The nanobody covers a surface of a bacterial transcription activator effector binding domain-containing protein, where a helical face rich in methionines and aromatic residues adjoins strands and loops.

Target sequence: MTKNIVGSSTELQVTTEHMNVSDSSNNRKIFNLWRHFMMNNYRKLLPYCVDENIIALEEPITRNHIRKWAAIEIASNAEYSTQTDCLEKLTINGEYFGFIHTGTALQFNQVYQQAIDYLRNNNIKIDENRPRLEIMHRDYLPDNPLSKEEFWIPIIM

Starting nanobody: QVQLQESGGGLVQPGGSLRLSCAASGRIFSSGLTSWFRQAPGKEREFVATAFWSFNMEFYADSVQGRFTVSRDNAKNTVYLQMNSLKPEDTAVYYCAIDLLDRGLEDKTYWGQGTQVTVSS

Predicted structure:
Amino acid sequence: MTKNIVGSSTELQVTTEHMNVSDSSNNRKIFNLWRHFMMNNYRKLLPYCVDENIIALEEPITRNHIRKWAAIEIASNAEYSTQTDCLEKLTINGEYFGFIHTGTALQFNQVYQQAIDYLRNNNIKIDENRPRLEIMHRDYLPDNPLSKEEFWIPIIM
Amino acid sequence: QVQLQESGGGLVQPGGSLRLSCAASGRIFSSGLTSWFRQAPGKEREFVATAFWSFNMEFYADSVQGRFTVSRDNAKNTVYLQMNSLKPEDTAVYYCAIDLLDRGLEDKTYWGQGTQVTVSS
């Protein structure tokens, strides 16, 4: 997989297994990240994008810190300057295993864990040093049981 | 072309509620956004709320957070602004606006004519 990403990010402090349950401060940071990106940047990036999908990245920093991104994929030949504040470029490279979730966002955590178990049961090693991606398509609706999103897990071949 | 028709404004007492509607004709909202703005006499137009149709994301001005709620009916191409716990400072002409979020290089925003909301005893 090779993707050229433009977006903004914020650092979160995480506990081991229950980040989503344990920290309203993290939820507020994620909300503010998406508010800023969608309200100020998303429209400006559309002429340069590969598609209209939005990408959430989770980048490992330390065992207790991650970086969350709100981003889009830009075309490799796009003439876009990130001189605008709070935007950065990131290139995603390497082997990934892709999954599709069909359903509501409430079901996503269970589906994600099933994907992790699938990789483990098939002796596919997860690369804990590269970003994980979630791709929301332009017609994605988190409360619609027919909605689809992709999630991509970096692997070691 | 997209044409917008706001409705639901009127006179209401403090603490009351109103629901504004913004009905669109023409193109479907499946991937755009709708915003609400308001303008009181002698003031600049200010942001109230935005709803992205894709991704189901909603954002509010601090002054209305927790009191106003955006919703939509995709079958009717209509967005709603539910306004609760209204205060005299909410008195304004309310405008809806659409951006279709096309991948073109030009921004195109379509505006309605506005609807008056008056909060007074």

Numbering is sequential along each chain, with no antibody scheme applied. All structures and binding effects are model predictions, and experiments might show otherwise.

Initially, CDR2 lies across target Trp34, Met38 and Met39 on the helical face, while CDR3 reaches target Arg43 and the loop around Val50. Mutations are always in the binder, and the residues they contact are the target's. The starting nanobody is the first lead.

## Round 1

S31A+D99E+D102S+D107V changes Ser31, which hydrogen-bonds to target Arg138, and three aspartates. Asp99 and Asp107 form salt bridges with Arg43, which Asp102 only grazes. The set is computed to be strongly unfavorable, and no reliable pose emerges. Disturbing both salt bridges at once may contribute.

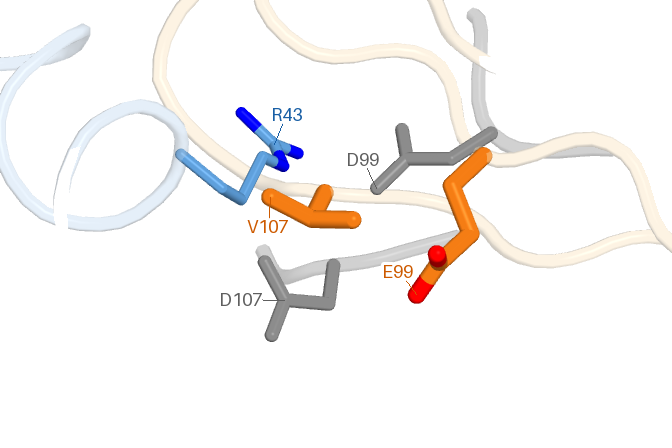
D99E and D107V near target Arg43, overlaid on the earlier pose, with old side chains gray, new ones orange and target residues blue. These views use one predicted model apiece and draw its polar contacts as dashes; the text goes by what most predictions agree on, which may be fewer bonds.

## Round 2

In F59Y+L105S+D107P, Phe59 rests on target Phe31, Trp34, Arg35, Met38 and Met39, Leu105 on Pro47, and Asp107 pairs with Arg43. The computed effect is strongly unfavorable. With the binding mode uncertain, contacts cannot explain the loss.

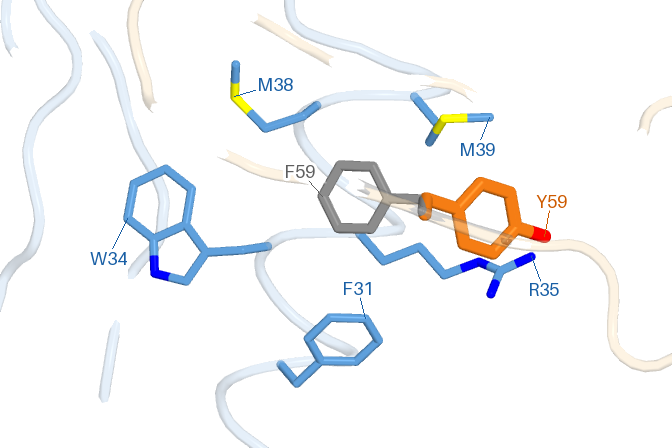
F59Y overlaid on the earlier pose, with target Phe31, Trp34, Arg35, Met38 and Met39.

## Round 3

S31V+L101G+G104D replaces Ser31, bonded to target Arg138, Leu101, packed against Tyr42, Arg43 and Leu46, and Gly104, which skims Arg43 and Pro47. This too is computed to be very unfavorable, without a dependable pose. One possibility is that CDR3 needs glycine's backbone freedom at 104.

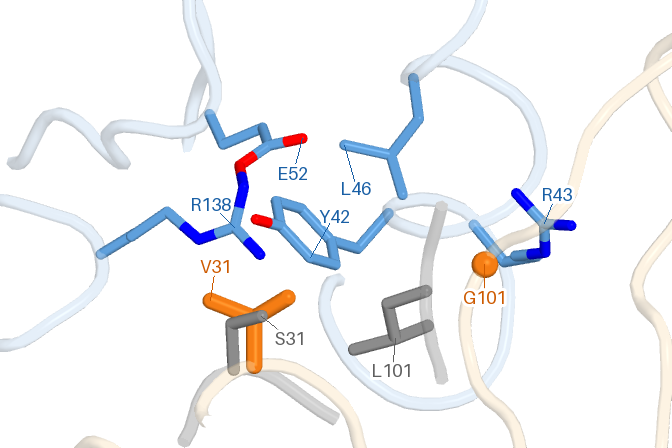
L101G and S31V overlaid on the earlier pose, near target Tyr42, Arg43, Leu46 and Arg138.

## Round 4

S31D+F52L+D102R alters the Ser31 contact with target Arg138, the Phe52 contact with Met38, and Asp102, on the fringe of Arg43 and Leu46. The result is computed to be unfavorable.

Leu52 still meets Met38, and new salt bridges join Asp31 to Arg138 and Arg102 to Glu52. However, Arg102 also lies near the like-charged Arg138, and binder Phe55 loses its backbone bond to Tyr140. These costs may outweigh the added ion pairs.

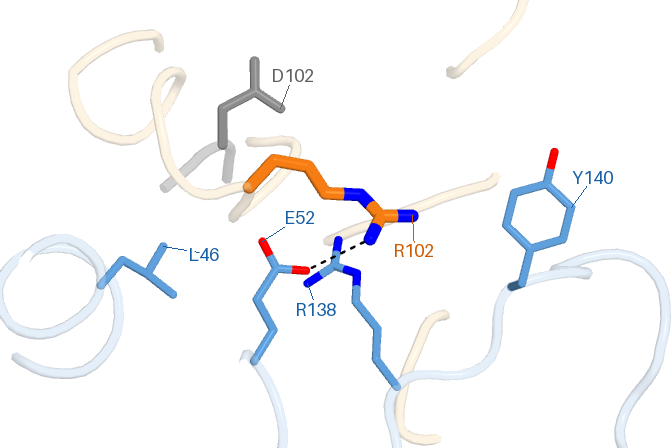
D102R with target Leu46, Glu52, Arg138 and Tyr140.

## Round 5

F55W+N56G+F59Y acts on CDR2. Phe55 sits among target Met38, Ile54, Met136, His137 and Arg138, Asn56 touches Pro142, and Phe59 covers the helical face. The combination is computed to be favorable and becomes the current lead.

Trp55 keeps the backbone bond to Tyr140, adds packing against Tyr42 and Tyr140, and hydrogen-bonds to the backbone of Met136 and His137. Its larger ring and NH donor plausibly suit a hydrophobic pocket edged by backbone groups. Gly56 makes only glancing contact, and Tyr59 retains Phe31, Arg35 and Met39. No mutation's share is isolated.

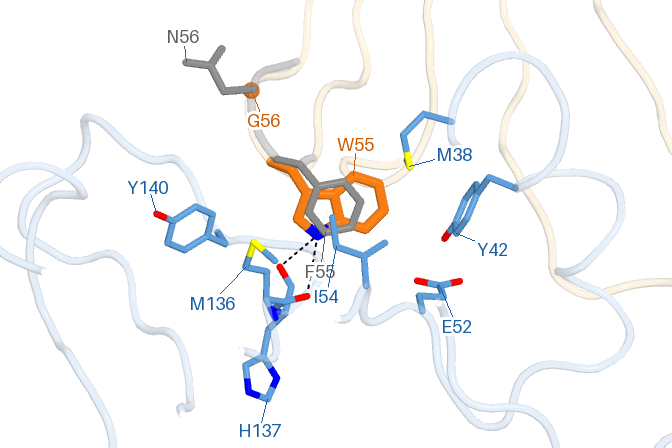
F55W and N56G with target Met38, Tyr42, Ile54, Met136, His137 and Tyr140.

## Round 6

W55S+G56W+Y59T changes Trp55 in its pocket, Gly56 beside target Pro142, and Tyr59 on Phe31, Arg35 and Met39. It is computed to be highly unfavorable, and no clear pose results. Small polar side chains probably cannot replace the two rings, and bulk next door does not compensate.

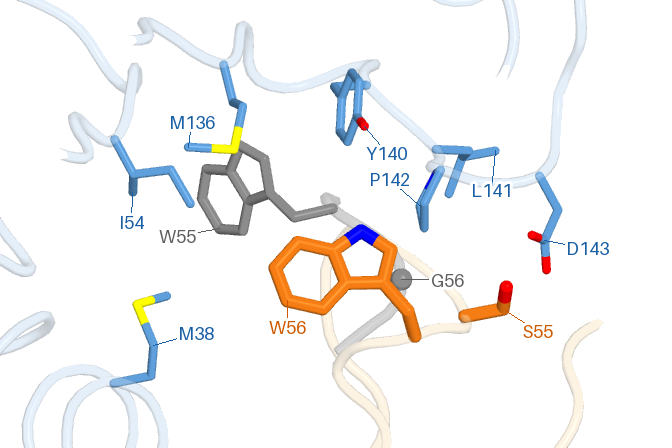
W55S and G56W overlaid on the earlier pose, near target Met38, Met136, Tyr140 and Pro142.

## Round 7

S31K+W55Y+R103L involves Ser31, against target Arg138, the pocket residue Trp55, and Arg103, which hydrogen-bonds to the backbone of Cys49 and Val50. The computed outcome is sharply unfavorable, with placement uncertain. Leucine cannot donate arginine's side-chain hydrogen bonds, and Lys31 may repel Arg138.

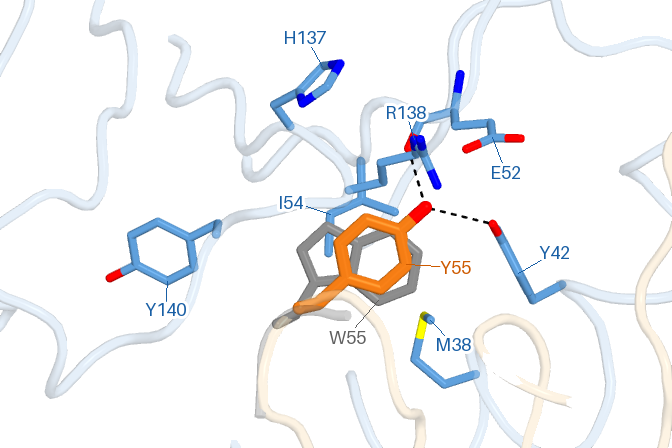
W55Y with target Met38, Tyr42, Ile54, His137, Arg138 and Tyr140.

## Round 8

S31W+D99L+L101F puts hydrophobic side chains where Ser31 meets target Arg138, Asp99 pairs with Arg43 and Leu101 touches Leu46. These mutations are computed to be strongly unfavorable and yield no credible pose. Crowding and the missing Asp99 charge are both possible causes.

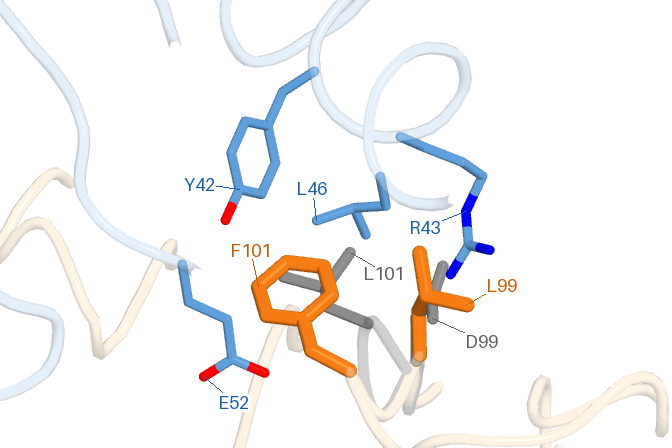
L101F and D99L overlaid on the earlier pose, with target Tyr42, Arg43, Leu46 and Glu52.

## Round 9

W55F+Y59F+L101I+D102E returns the rings in the pocket and on the helical face to phenylalanine, and changes Leu101 and Asp102, both beside target Leu46. The variant is computed to be very unfavorable.

Phe55 occupies the pocket but lacks tryptophan's bonds to Met136 and His137 and the backbone bond to Tyr140, which may account for part of the drop. Phe59 stays on the helix, Ile101 meets Tyr42 and Arg43, and Glu102 makes no lasting contact.

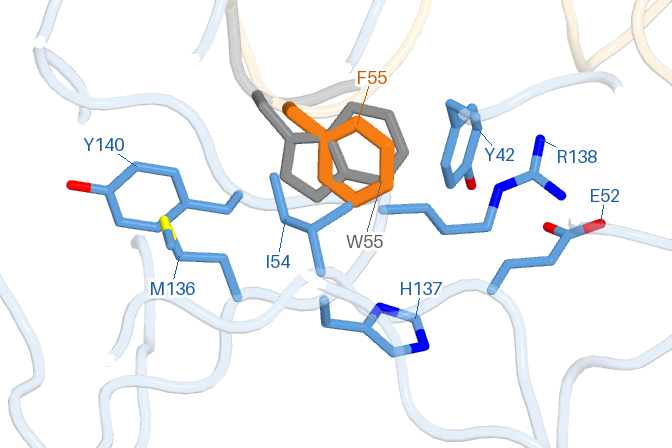
W55F with target Tyr42, Ile54, Met136, His137, Arg138 and Tyr140.

## Round 10

In S54T+Y59R+L101Y+D102E, Ser54 hydrogen-bonds to the backbone of target Arg138, Tyr59 lies against Arg35, and Leu101 and Asp102 adjoin Leu46. The computed effect is severely unfavorable, leaving the pose unresolved. Arg59 would bring positive charge near Arg35, one plausible penalty.

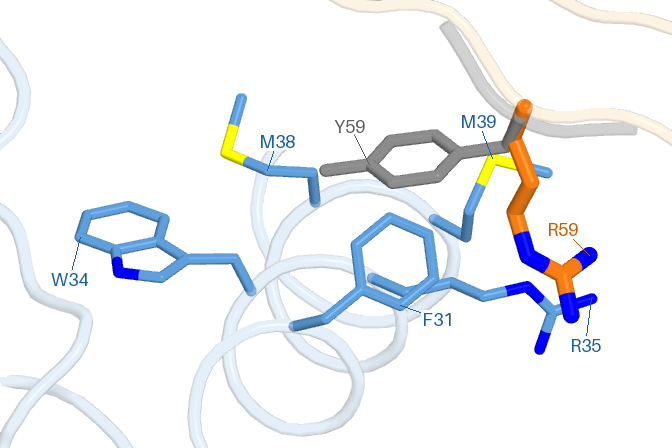
Y59R overlaid on the earlier pose, with target Phe31, Arg35 and Met39.

## Round 11

S54A+Y59H+D107Y changes Ser54 at target Arg138, Tyr59 on the helix, and Asp107, paired with Arg43. Together they are computed to be strongly unfavorable, with no trustworthy pose. Alanine lacks serine's hydroxyl, and histidine may cover the hydrophobic face less well.

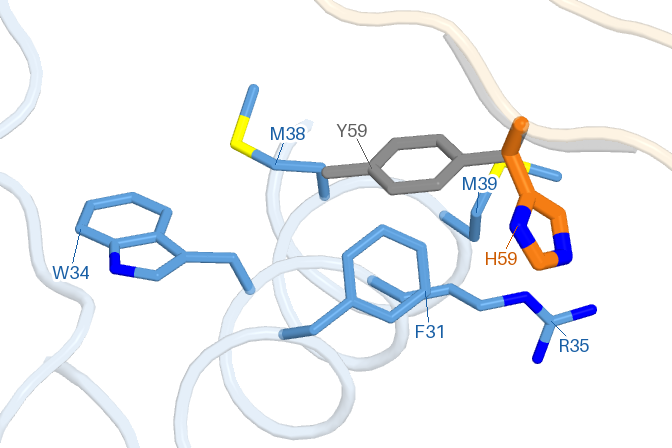
Y59H overlaid on the earlier pose, with target Phe31, Trp34, Arg35, Met38 and Met39.

## Round 12

S31V+G32L+L101G+L105S replaces Ser31, against target Arg138, and Leu101, against Leu46, along with Gly32 and Leu105, which have no persistent contacts. The set is computed to be favorable and is carried forward.

Leu32 packs against Tyr42, Val31 bonds to Arg138 through its backbone, and binder Ser30 and Ser54 gain bonds to that arginine. Gly101 only brushes the target, Ser105 stays clear, and Arg103 loses its bond to Cys49. Shrinking residue 101 may make room for Leu32. S31V and L101G also appeared in round 3, so their effect seems to depend on the accompanying changes.

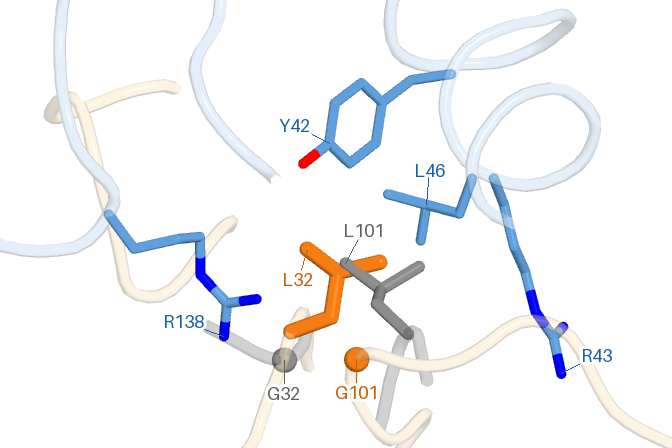
L101G and G32L with target Tyr42, Arg43, Leu46 and Arg138.

## Round 13

F52Y+Y59L+T109I alters Phe52 on target Met38, Tyr59 on Phe31, Arg35 and Met39, and Thr109, hydrogen-bonded to Arg43. The outcome is computed to be highly unfavorable.

Tyr52 gains Tyr42 and a bond to the Met38 backbone, but Leu59 no longer reaches Phe31, and Ile109 loses touch with the target. Losing the aromatic contact and the Arg43 bond may outweigh the gains.

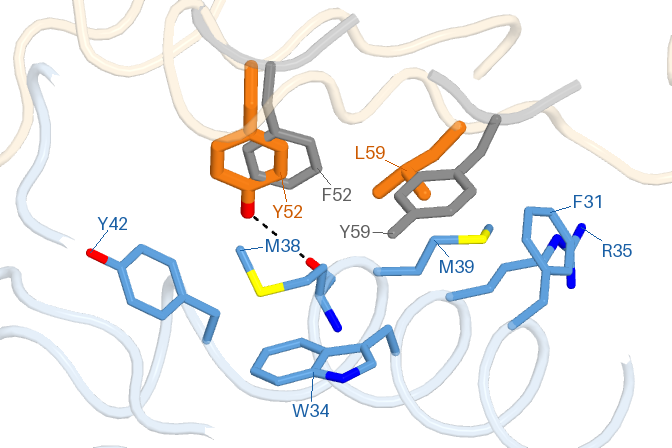
Y59L and F52Y with target Phe31, Arg35, Met38, Met39 and Tyr42.

## Round 14

L32V+D99I+K108R changes Leu32 on target Tyr42, Asp99 in its salt bridge with Arg43, and Lys108, which grazes that arginine. It is computed to be strongly unfavorable, and the binder has no well-defined position. As in rounds 1 and 8, replacing Asp99 accompanies a large loss, suggesting that both its charge and length matter.

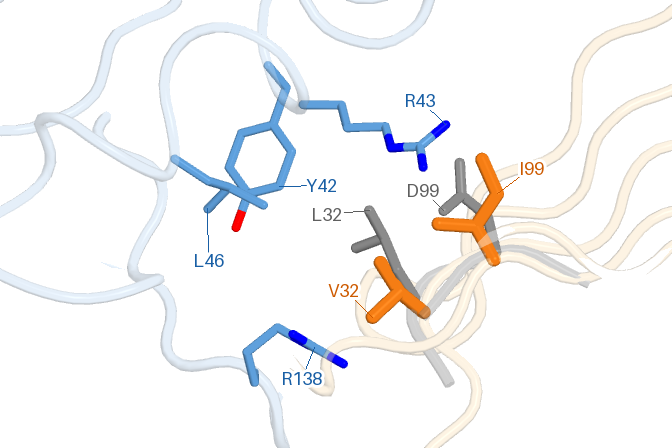
L32V and D99I overlaid on the earlier pose, with target Tyr42, Arg43, Leu46 and Arg138.

## Round 15

S30L+G56Y+S105K enlarges Ser30, bonded to target Arg138, Gly56, skimming Leu141 and Pro142, and Ser105, which has no stable partner. The computed result is very unfavorable, with no reliable pose. As in round 6, a large ring at 56 may crowd the target loop.

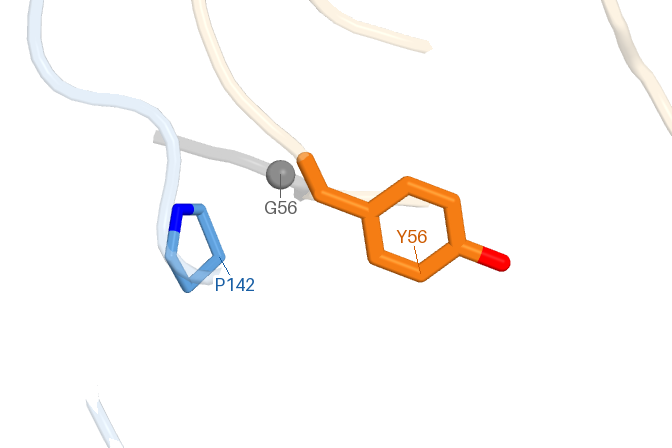
G56Y overlaid on the earlier pose, beside target Pro142.

## Round 16

L32F+S54I+D102F adds bulk where Leu32 meets target Tyr42, Ser54 bonds to Arg138 and Asp102 brushes Leu46. This is computed to be sharply unfavorable, and the pose is indeterminate. Threonine, alanine and isoleucine at 54 all accompany large losses, hinting that the site needs a compact hydroxyl-bearing side chain.

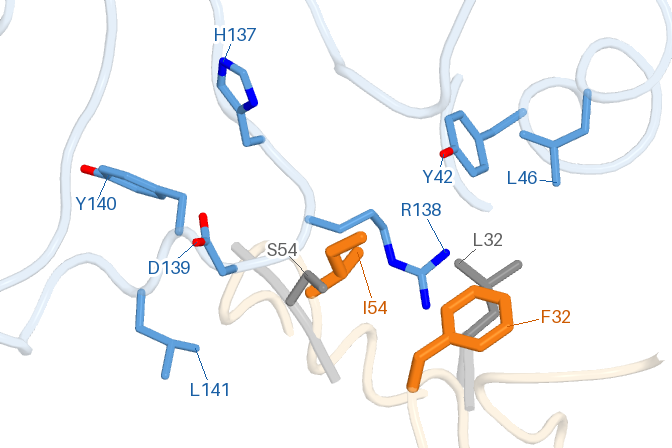
S54I and L32F overlaid on the earlier pose, near target Tyr42, Leu46, Arg138 and Tyr140.

## Round 17

In S30N+D102Q+D107P, Ser30 hydrogen-bonds to target Arg138, Asp102 grazes Leu46, and Asp107 by now has no steady partner. The mutations are computed to be favorable, and the variant becomes the current lead.

Pro107 packs against Arg43 and Leu46, binder Leu33 reaches Arg43, and binder Gly104 forms a backbone bond with Leu46. Asn30 and Gln102 touch only lightly. Proline may help shape CDR3 against the helix. In round 2 the same mutation displaced a salt bridge, whereas here there is none to lose.

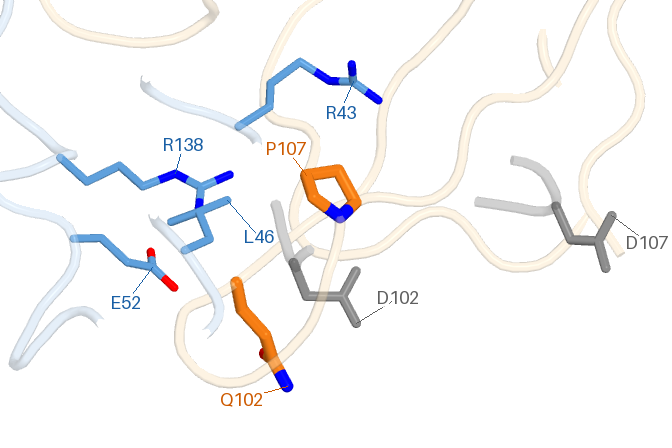
D107P and D102Q near target Arg43, Leu46, Glu52 and Arg138, with the old binder overlaid on the new pose.

## Round 18

L32S+L33Y+Y59T replaces Leu32, on target Tyr42 and Arg43, Leu33, on Arg43, and Tyr59, on Phe31, Arg35 and Met39. The computed effect is strongly unfavorable, without a convincing pose. Serine and threonine probably leave two packing sites poorly covered.

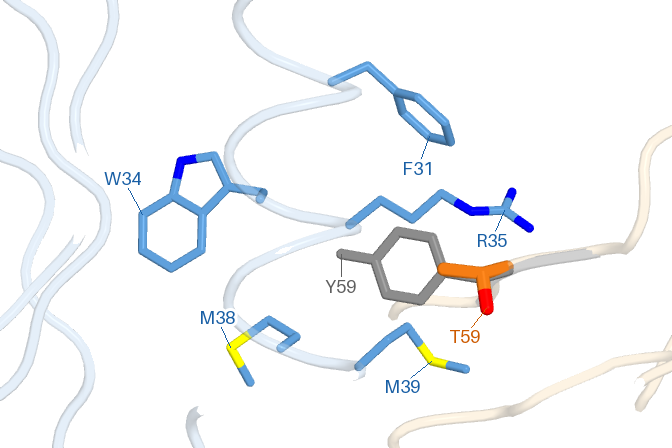
Y59T overlaid on the earlier pose, with target Phe31, Arg35 and Met39.

## Final design and target preferences

The best design comes from round 17 and combines the mutations of rounds 5, 12 and 17. It is computed to be far more favorable than the start, with a confidently predicted interface.

Final nanobody: QVQLQESGGGLVQPGGSLRLSCAASGRIFNVLLTSWFRQAPGKEREFVATAFWSWGMEYYADSVQGRFTVSRDNAKNTVYLQMNSLKPEDTAVYYCAIDLGQRGSEPKTYWGQGTQVTVSS

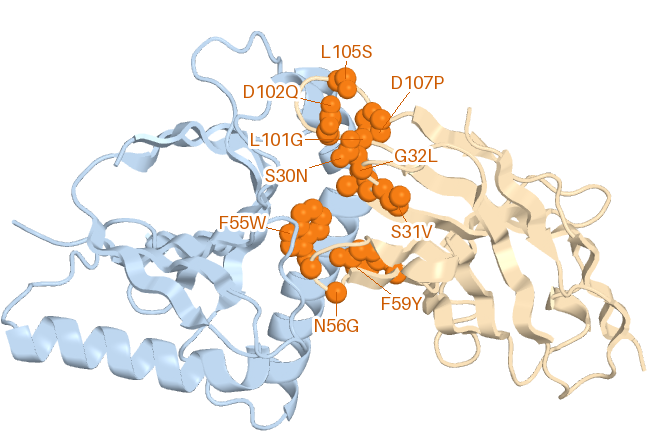
The final complex, with the target pale blue, the binder pale orange and side chains that differ from the start as orange spheres.

Because mutations always came in groups, single-position preferences are inferences. The predictions favor an aromatic CDR2: Trp55 filling and hydrogen-bonding in the pocket by target Met38, Ile54 and Met136, Phe52 on Met38, and Tyr59 over Phe31, Arg35 and Met39. Small neighbors suit it, with Ser54 bonding to target Arg138 and Gly56 beside Pro142.

Around target Tyr42, Arg43 and Leu46, they favor the Asp99 salt bridge and nonpolar packing from Leu32, Leu33 and Pro107, with glycine at 101 and 104. Binder Arg103 supplies a hydrogen bond to the backbone of target Val50.

They disfavor smaller side chains at 55, bulk at 56, replacing Ser54 or Asp99, anything tried at 59 other than tyrosine or phenylalanine, and added positive charge near target Arg35 or Arg138.